Interviewer: How does a binder cover exposed hydrophobic side chains when charged and polar groups sit right beside them? That is the problem at this largely helical site on a type II toxin-antitoxin system RelE/ParE family toxin from Nitrospirillum amazonense.

The target sequence is: MLNLYFLPVAQSEIEAARQWYDDQLPDLGTRFLIAVDGVLARIQENPQQFPVVRAVSRRAIINGFPYALYFKVSGGNVYVTGCVHMRRHPRRWRR

The starting minibinder, 83 residues long, is: MKQEEFIKELKRIVKKVKEKGEVDEESYKELDKLFESGSPIGFMLFVNLLRKEGLENVEVSEEIYKKLYKYNKKFLRLKRKLR

Designer: All the structures and binding effects here come from computation, and none is measured in a laboratory. In the starting model, the binder's loop residues S39, P40 and I41 lie near target D37 and L40. Its third helix crosses target L33 toward R18, its first helix touches target I34, and a loop near its C terminus reaches target Q11.

Interviewer: What happens with I7→M/L45→I, in the binder's first and third helices?

Designer: This mutant is predicted to bind better and becomes the current lead. M7 rests against target I34, as isoleucine does. At position 45, leucine meets only target L33, whereas isoleucine also reaches I34 and D37. Binder I41 gains contact with target F6 and L33 and a backbone hydrogen bond to D37, while binder Q3 loses its bond to that aspartate. Closer packing may explain the gain, but neither replacement can be credited alone.

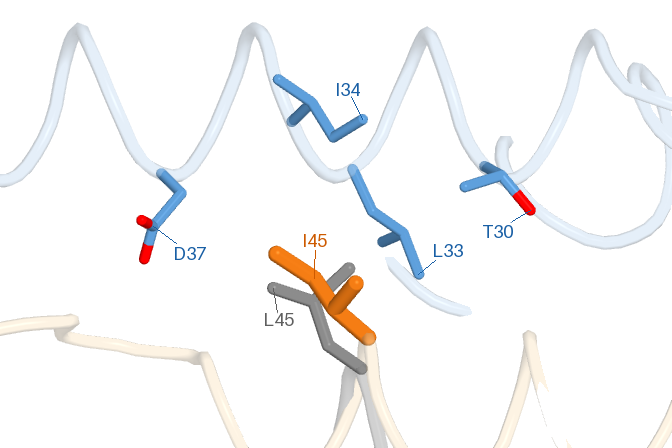
L45→I beside target T30, L33, I34 and D37, with the old side chain gray, the new one orange and target residues blue. Only one of the repeated predictions is pictured each time, with dashes for its possible hydrogen bonds; the description keeps to bonds found in a majority of the models.

Interviewer: And F75→M, in the C-terminal loop?

Designer: It is computed to be unfavorable, so F75 stays. The phenylalanine lies against target Q11, while methionine meets target F6 instead. Farther off, binder N48 loses its hydrogen bond to target D22. A flexible chain may seat this loop less well than a rigid ring.

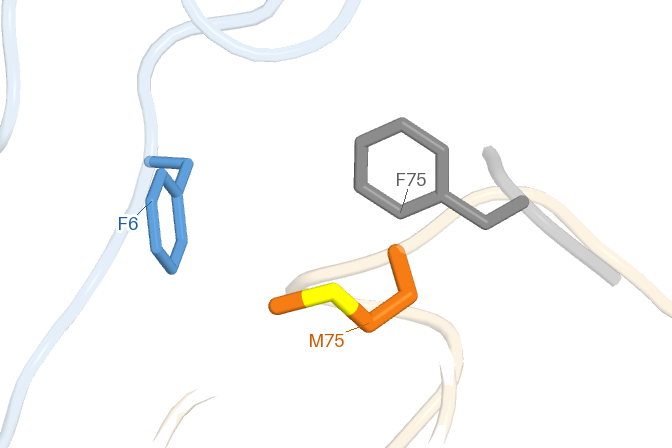
F75→M near target F6, with the old binder laid onto the new pose.

Interviewer: How does I41→T/R51→M fare?

Designer: It brings a large predicted loss. In the loop before helix 3, I41 nestles among target F6, L33, V36, D37 and L40. Threonine adds hydrogen bonds but gives up target F6, V36 and L40. On helix 3, M51 removes a positive charge near target R18 yet finds no lasting contact. The lost hydrophobic packing probably outweighs any relief of repulsion, though the pair leaves that uncertain.

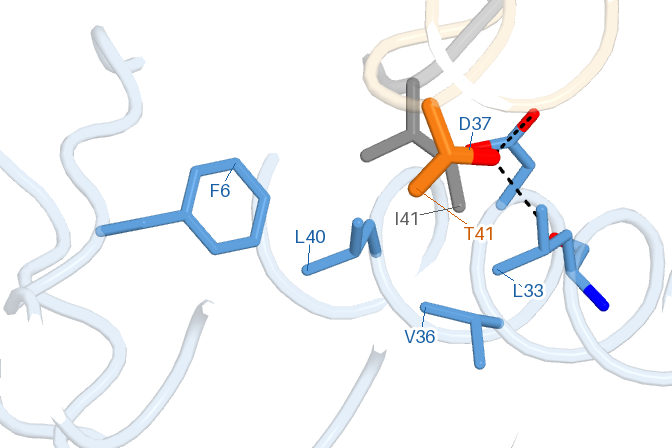
I41→T among target F6, L33, V36, D37 and L40.

Interviewer: What about N72→V?

Designer: Predicted binding is about the same, and the current lead stands. N72, in the C-terminal loop, only grazes target Q11, and valine has no stable partner. Binder F75 also loses its contact with target Q11, apparently at little cost.

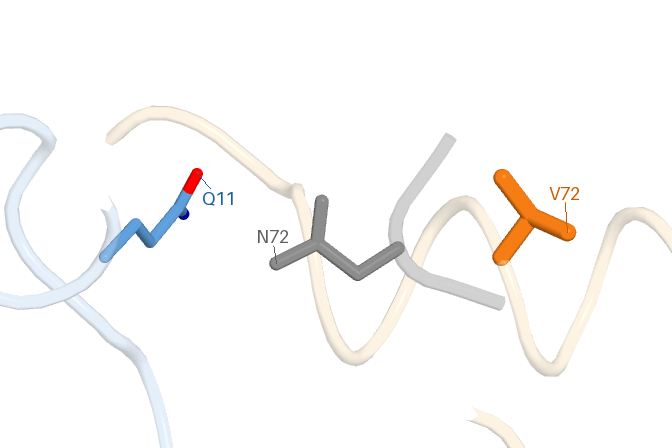
N72→V near target Q11.

Interviewer: What does P40→F do in the loop before helix 3?

Designer: It is predicted to destabilize the complex. Proline fits against target L4, L40 and A41, whereas phenylalanine goes to target F6 and Q11. Target D37 loses its hydrogen bonds to binder S39 and the I41 backbone, along with its contact with binder I45. The bulkier residue seems to unseat the loop despite finding new partners.

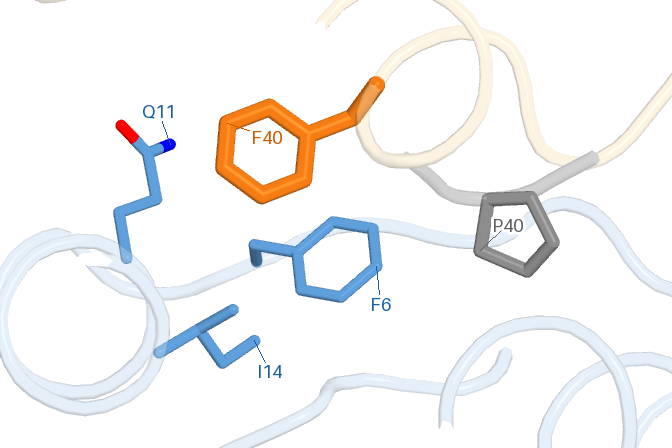
P40→F with target F6, Q11 and I14, the old binder superimposed on the new pose.

Interviewer: And K74→N?

Designer: That replacement is computed to be roughly neutral and is not kept. This loop position trades packing against target Q11 for a backbone hydrogen bond to it, while binder N48 loses its bond to target D22. The changes may offset one another.

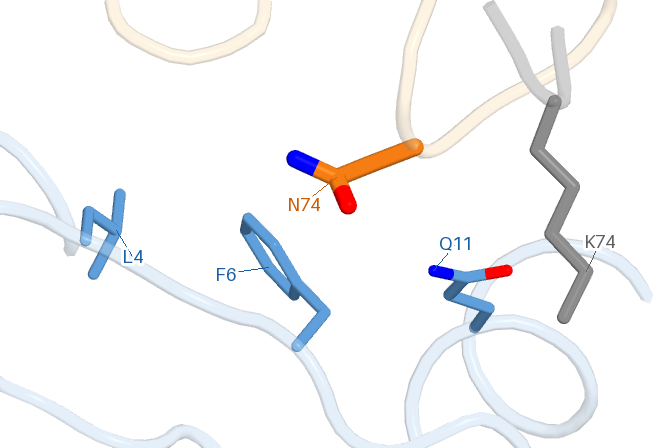
K74→N near target L4, F6 and Q11, with the old binder laid onto the new pose.

Interviewer: What is the prediction for I41→D?

Designer: This mutant is expected to be a far weaker binder. It has no reliable placement on the target, so its contacts cannot be described. Aspartate would put a negative charge into isoleucine's hydrophobic surroundings, next to the already negative target D37. Together with the threonine mutant, that suggests this position needs a nonpolar side chain.

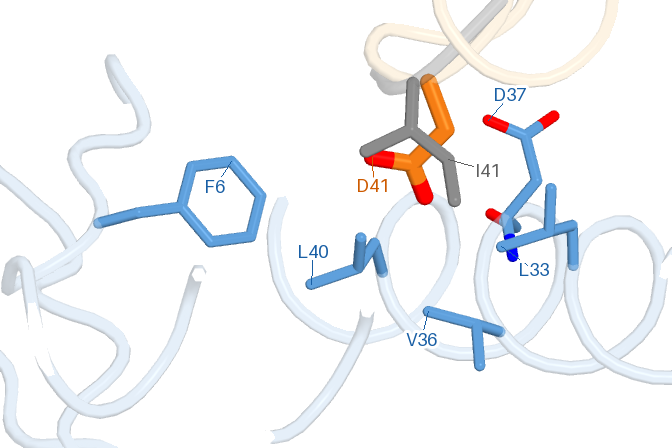
I41→D laid onto the earlier design's pose, among target F6, L33, V36, D37 and L40.

Interviewer: How about N48→Q, on helix 3?

Designer: It gives a predicted gain, and Q48 joins the current lead. Both amides hydrogen-bond to target R18, D22 and T30 and lie against R18 and L33. Glutamine, longer by one methylene, also packs against target T30. Elsewhere, binder Q3 regains its bond to target D37 and binder I45 slips off target I34. The extra reach plausibly lets the same polar chemistry fit more comfortably.

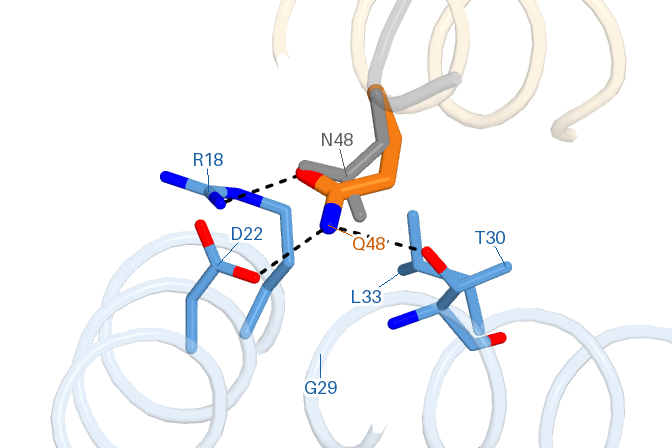
N48→Q beside target R18, D22, G29, T30 and L33.

Interviewer: What comes of M44→P/R77→T?

Designer: The mutant is predicted to bind far worse, with no trustworthy bound arrangement. In the current lead, M44 covers target I14, E15 and L33, while the loop residue R77 has no consistent contact. Proline would remove that cover and could distort helix 3, making it the likelier cause, although its effect is not isolated.

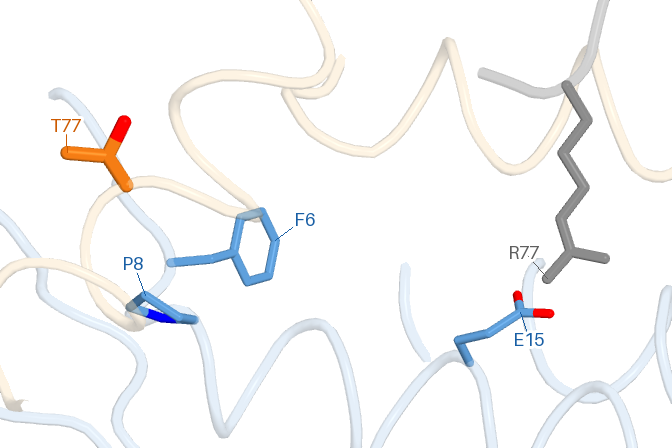
R77→T laid onto the earlier design's pose, near target F6, P8 and E15.

Interviewer: And Q48→R?

Designer: It is computed to be strongly unfavorable. Arginine forms a salt bridge with target D22, but it forfeits glutamine's hydrogen bonds and brings a positive charge close to target R18. The binder shifts, and its M44 leaves target I14. With opposite charges side by side, this patch appears better served by a neutral amide.

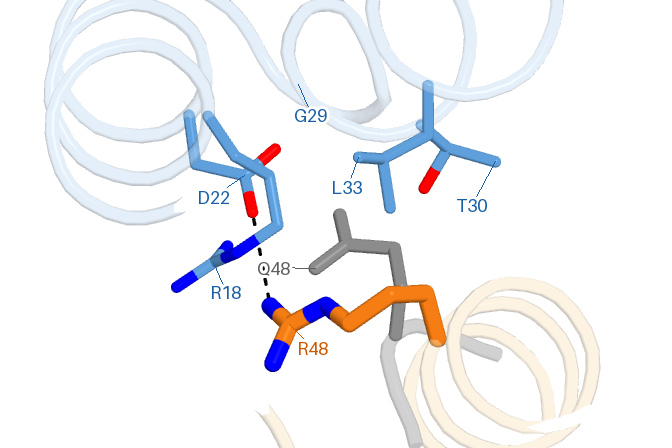
Q48→R beside target R18, D22, G29, T30 and L33.

Interviewer: Where does P40→E leave things?

Designer: At a large predicted loss. Proline touches target L40 in the current lead, while the glutamate mutant cannot be placed with confidence. A charge near that leucine and target D37 may be costly. Since phenylalanine also fares worse, proline's compact shape or its restraint on the backbone may matter too.

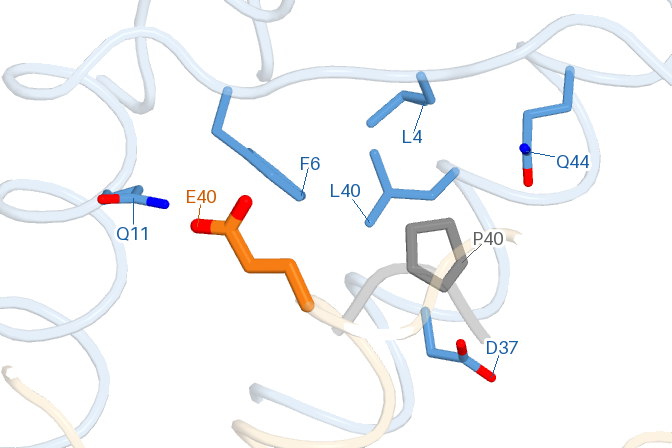
P40→E laid onto the earlier design's pose, with target L4, F6, Q11, D37, L40 and Q44.

Interviewer: What about Q48→A/N72→D?

Designer: A much weaker binder is expected. Alanine only brushes target R18, T30 and L33 and cannot make glutamine's side-chain hydrogen bonds. Binder K52 also switches its salt bridge from target D22 to D27. D72 holds no steady contact, and N72 has little to lose, so position 48 is the main suspect, though the new charge could contribute.

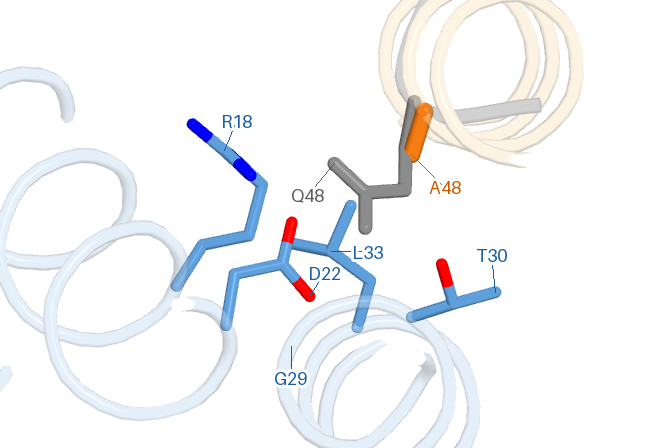
Q48→A beside target R18, D22, G29, T30 and L33.

Interviewer: How does M7→Y/I45→T compare with the current lead?

Designer: It is predicted to destabilize the complex greatly. Tyrosine keeps the contact with target I34 and adds T30. Threonine, however, hardly reaches target L33, where isoleucine presses against both L33 and D37, and binder Q3 loses its bond to target D37. Reduced hydrophobic cover at 45 is a reasonable explanation, but tyrosine may share the blame.

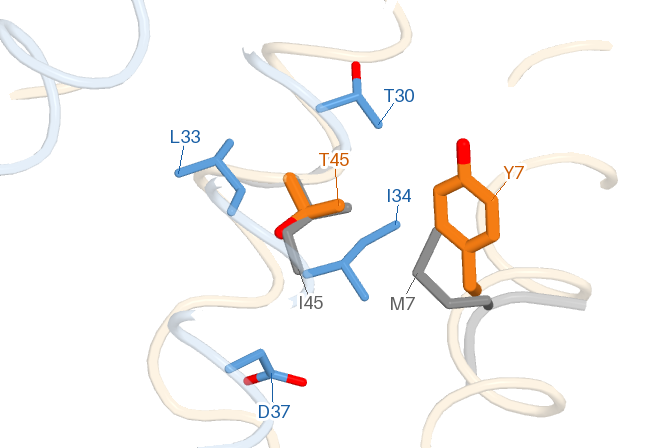
M7→Y/I45→T with target T30, L33, I34 and D37.

Interviewer: And M44→Y/F75→Y?

Designer: This mutant is predicted to bind much worse, and its position on the target is uncertain. M44 lies across target I14, E15 and L33, whereas F75 now only skims target Q11. A rigid ring may not fit where flexible methionine does, though the two replacements cannot be separated.

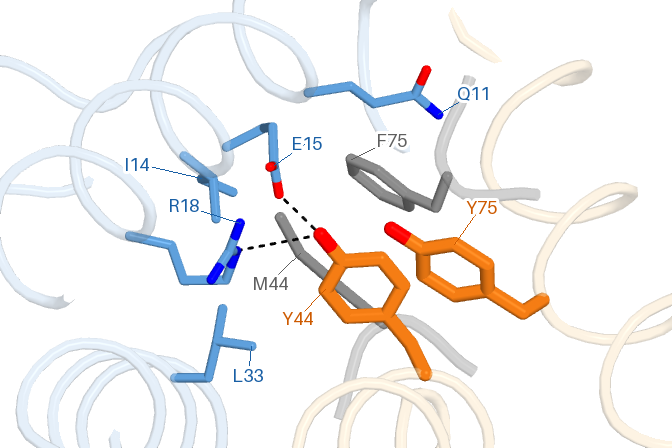
M44→Y/F75→Y with target Q11, I14, E15, R18 and L33.

Interviewer: What does N72→Q do?

Designer: Computed binding is essentially unchanged, so N72 remains. Its glancing touch on target Q11 gives way to no persistent contact, as with valine. This position seems to contribute little to the interface.

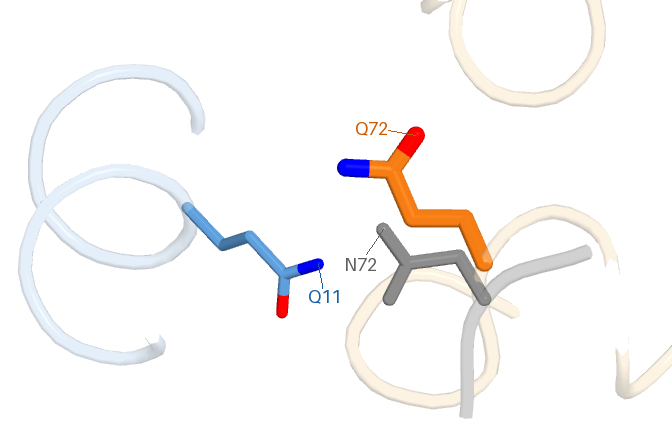
N72→Q near target Q11.

Interviewer: How about S39→H, in the loop before helix 3?

Designer: It is predicted to stabilize the complex and is carried into the current lead. Histidine preserves serine's hydrogen bond to target D37 and also packs against that residue. Binder I45 recovers its contact with target I34, while binder Q3 loses its bond to target D37. The benefit probably comes from covering more surface while keeping a polar partner at 39.

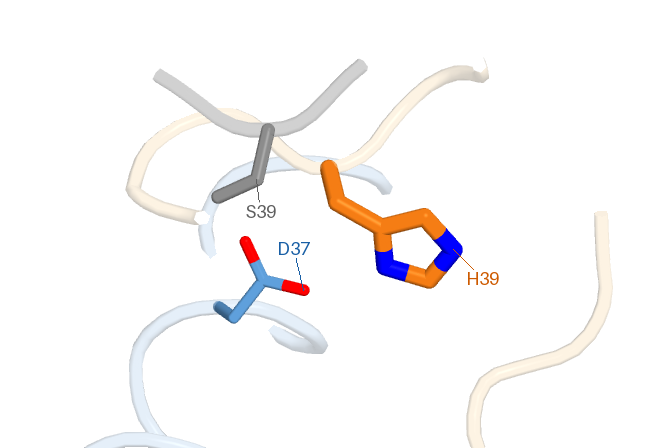
S39→H beside target D37.

Interviewer: What happens with G42→Y, at the start of helix 3?

Designer: It is computed to be highly unfavorable, and no dependable pose emerges. Glycine sits just within reach of target D37. There may simply be no room for a large ring where the binder's backbone approaches the target.

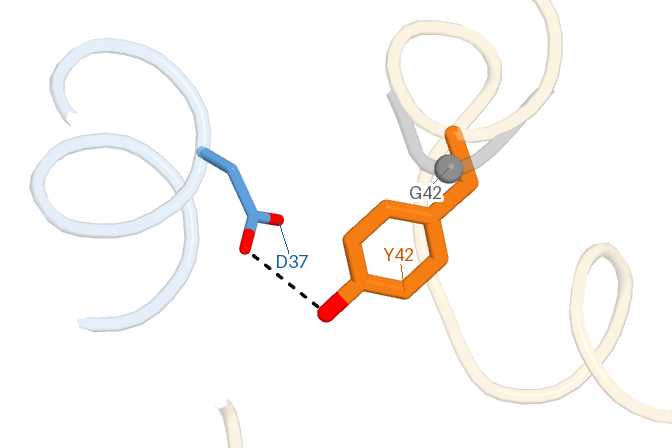
G42→Y beside target D37.

Interviewer: And I45→Y?

Designer: The predicted loss is large. Isoleucine spans target L33, I34 and D37, but tyrosine retains only L33. Along the helix, binder R51 stops packing against target R18, and binder K52 loses its hydrogen bond to the backbone of target P26. Taken with the threonine mutant, this suggests a preference for a medium-sized aliphatic side chain.

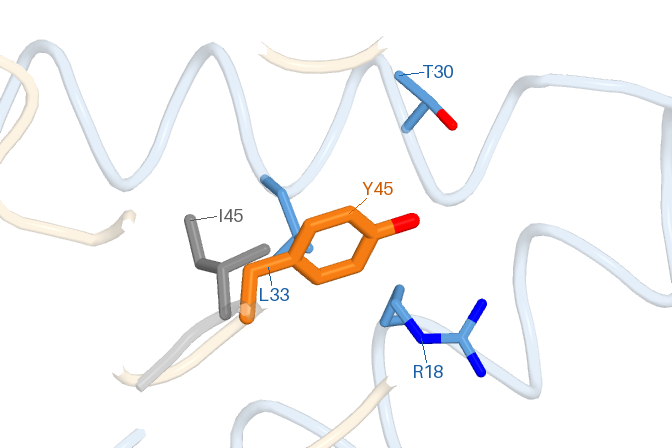
I45→Y near target R18, T30 and L33, with the old binder laid onto the new pose.

Interviewer: Which design comes out best overall?

Designer: The one carrying I7→M/S39→H/L45→I/N48→Q. It is predicted to bind far better than the starting design, with a confidently modelled interface.

Its sequence is: MKQEEFMKELKRIVKKVKEKGEVDEESYKELDKLFESGHPIGFMIFVQLLRKEGLENVEVSEEIYKKLYKYNKKFLRLKRKLR

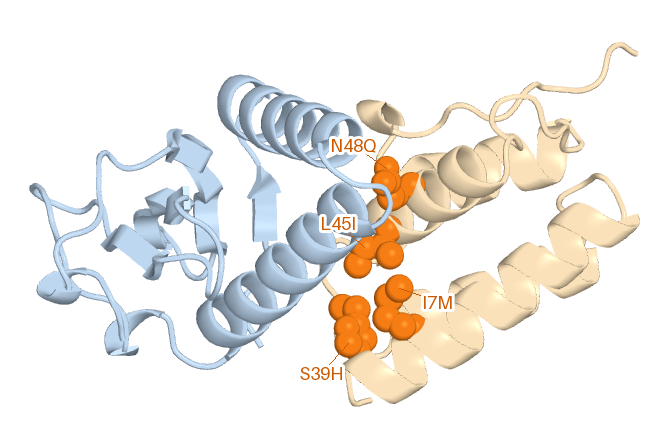
The whole final complex, with the target pale blue, the binder pale orange and the side chains that differ from the start as orange spheres.

Interviewer: So what does this target want from a binder?

Designer: The predictions favor a closely fitted hydrophobic center built from helix 3 and the loop before it. That means compact P40 against target L40, aliphatic I41 among target F6, L33, V36 and L40, flexible M44 over target I14 and L33, and branched I45 on target L33 and I34. Binder M7 also touches target I34, though its own contribution is unresolved.

At the polar borders, they favor side chains that both hydrogen-bond and pack: histidine at 39 for target D37, and glutamine at 48 for target R18, D22 and T30, with binder K52 nearby pairing with target D22. Binder positions 72 and 74 tolerate the replacements tried, while phenylalanine is preferred to methionine at 75.

They argue against acidic residues at binder positions 40 and 41, arginine at 48, and large aromatic rings at 40, 42 and 45. Less directly, the paired replacements warn against threonine at 41 or 45, proline or tyrosine at 44, and alanine at 48. Overall, the predictions favor adding contact while preserving both the hydrophobic center and the hydrogen bonds at its borders.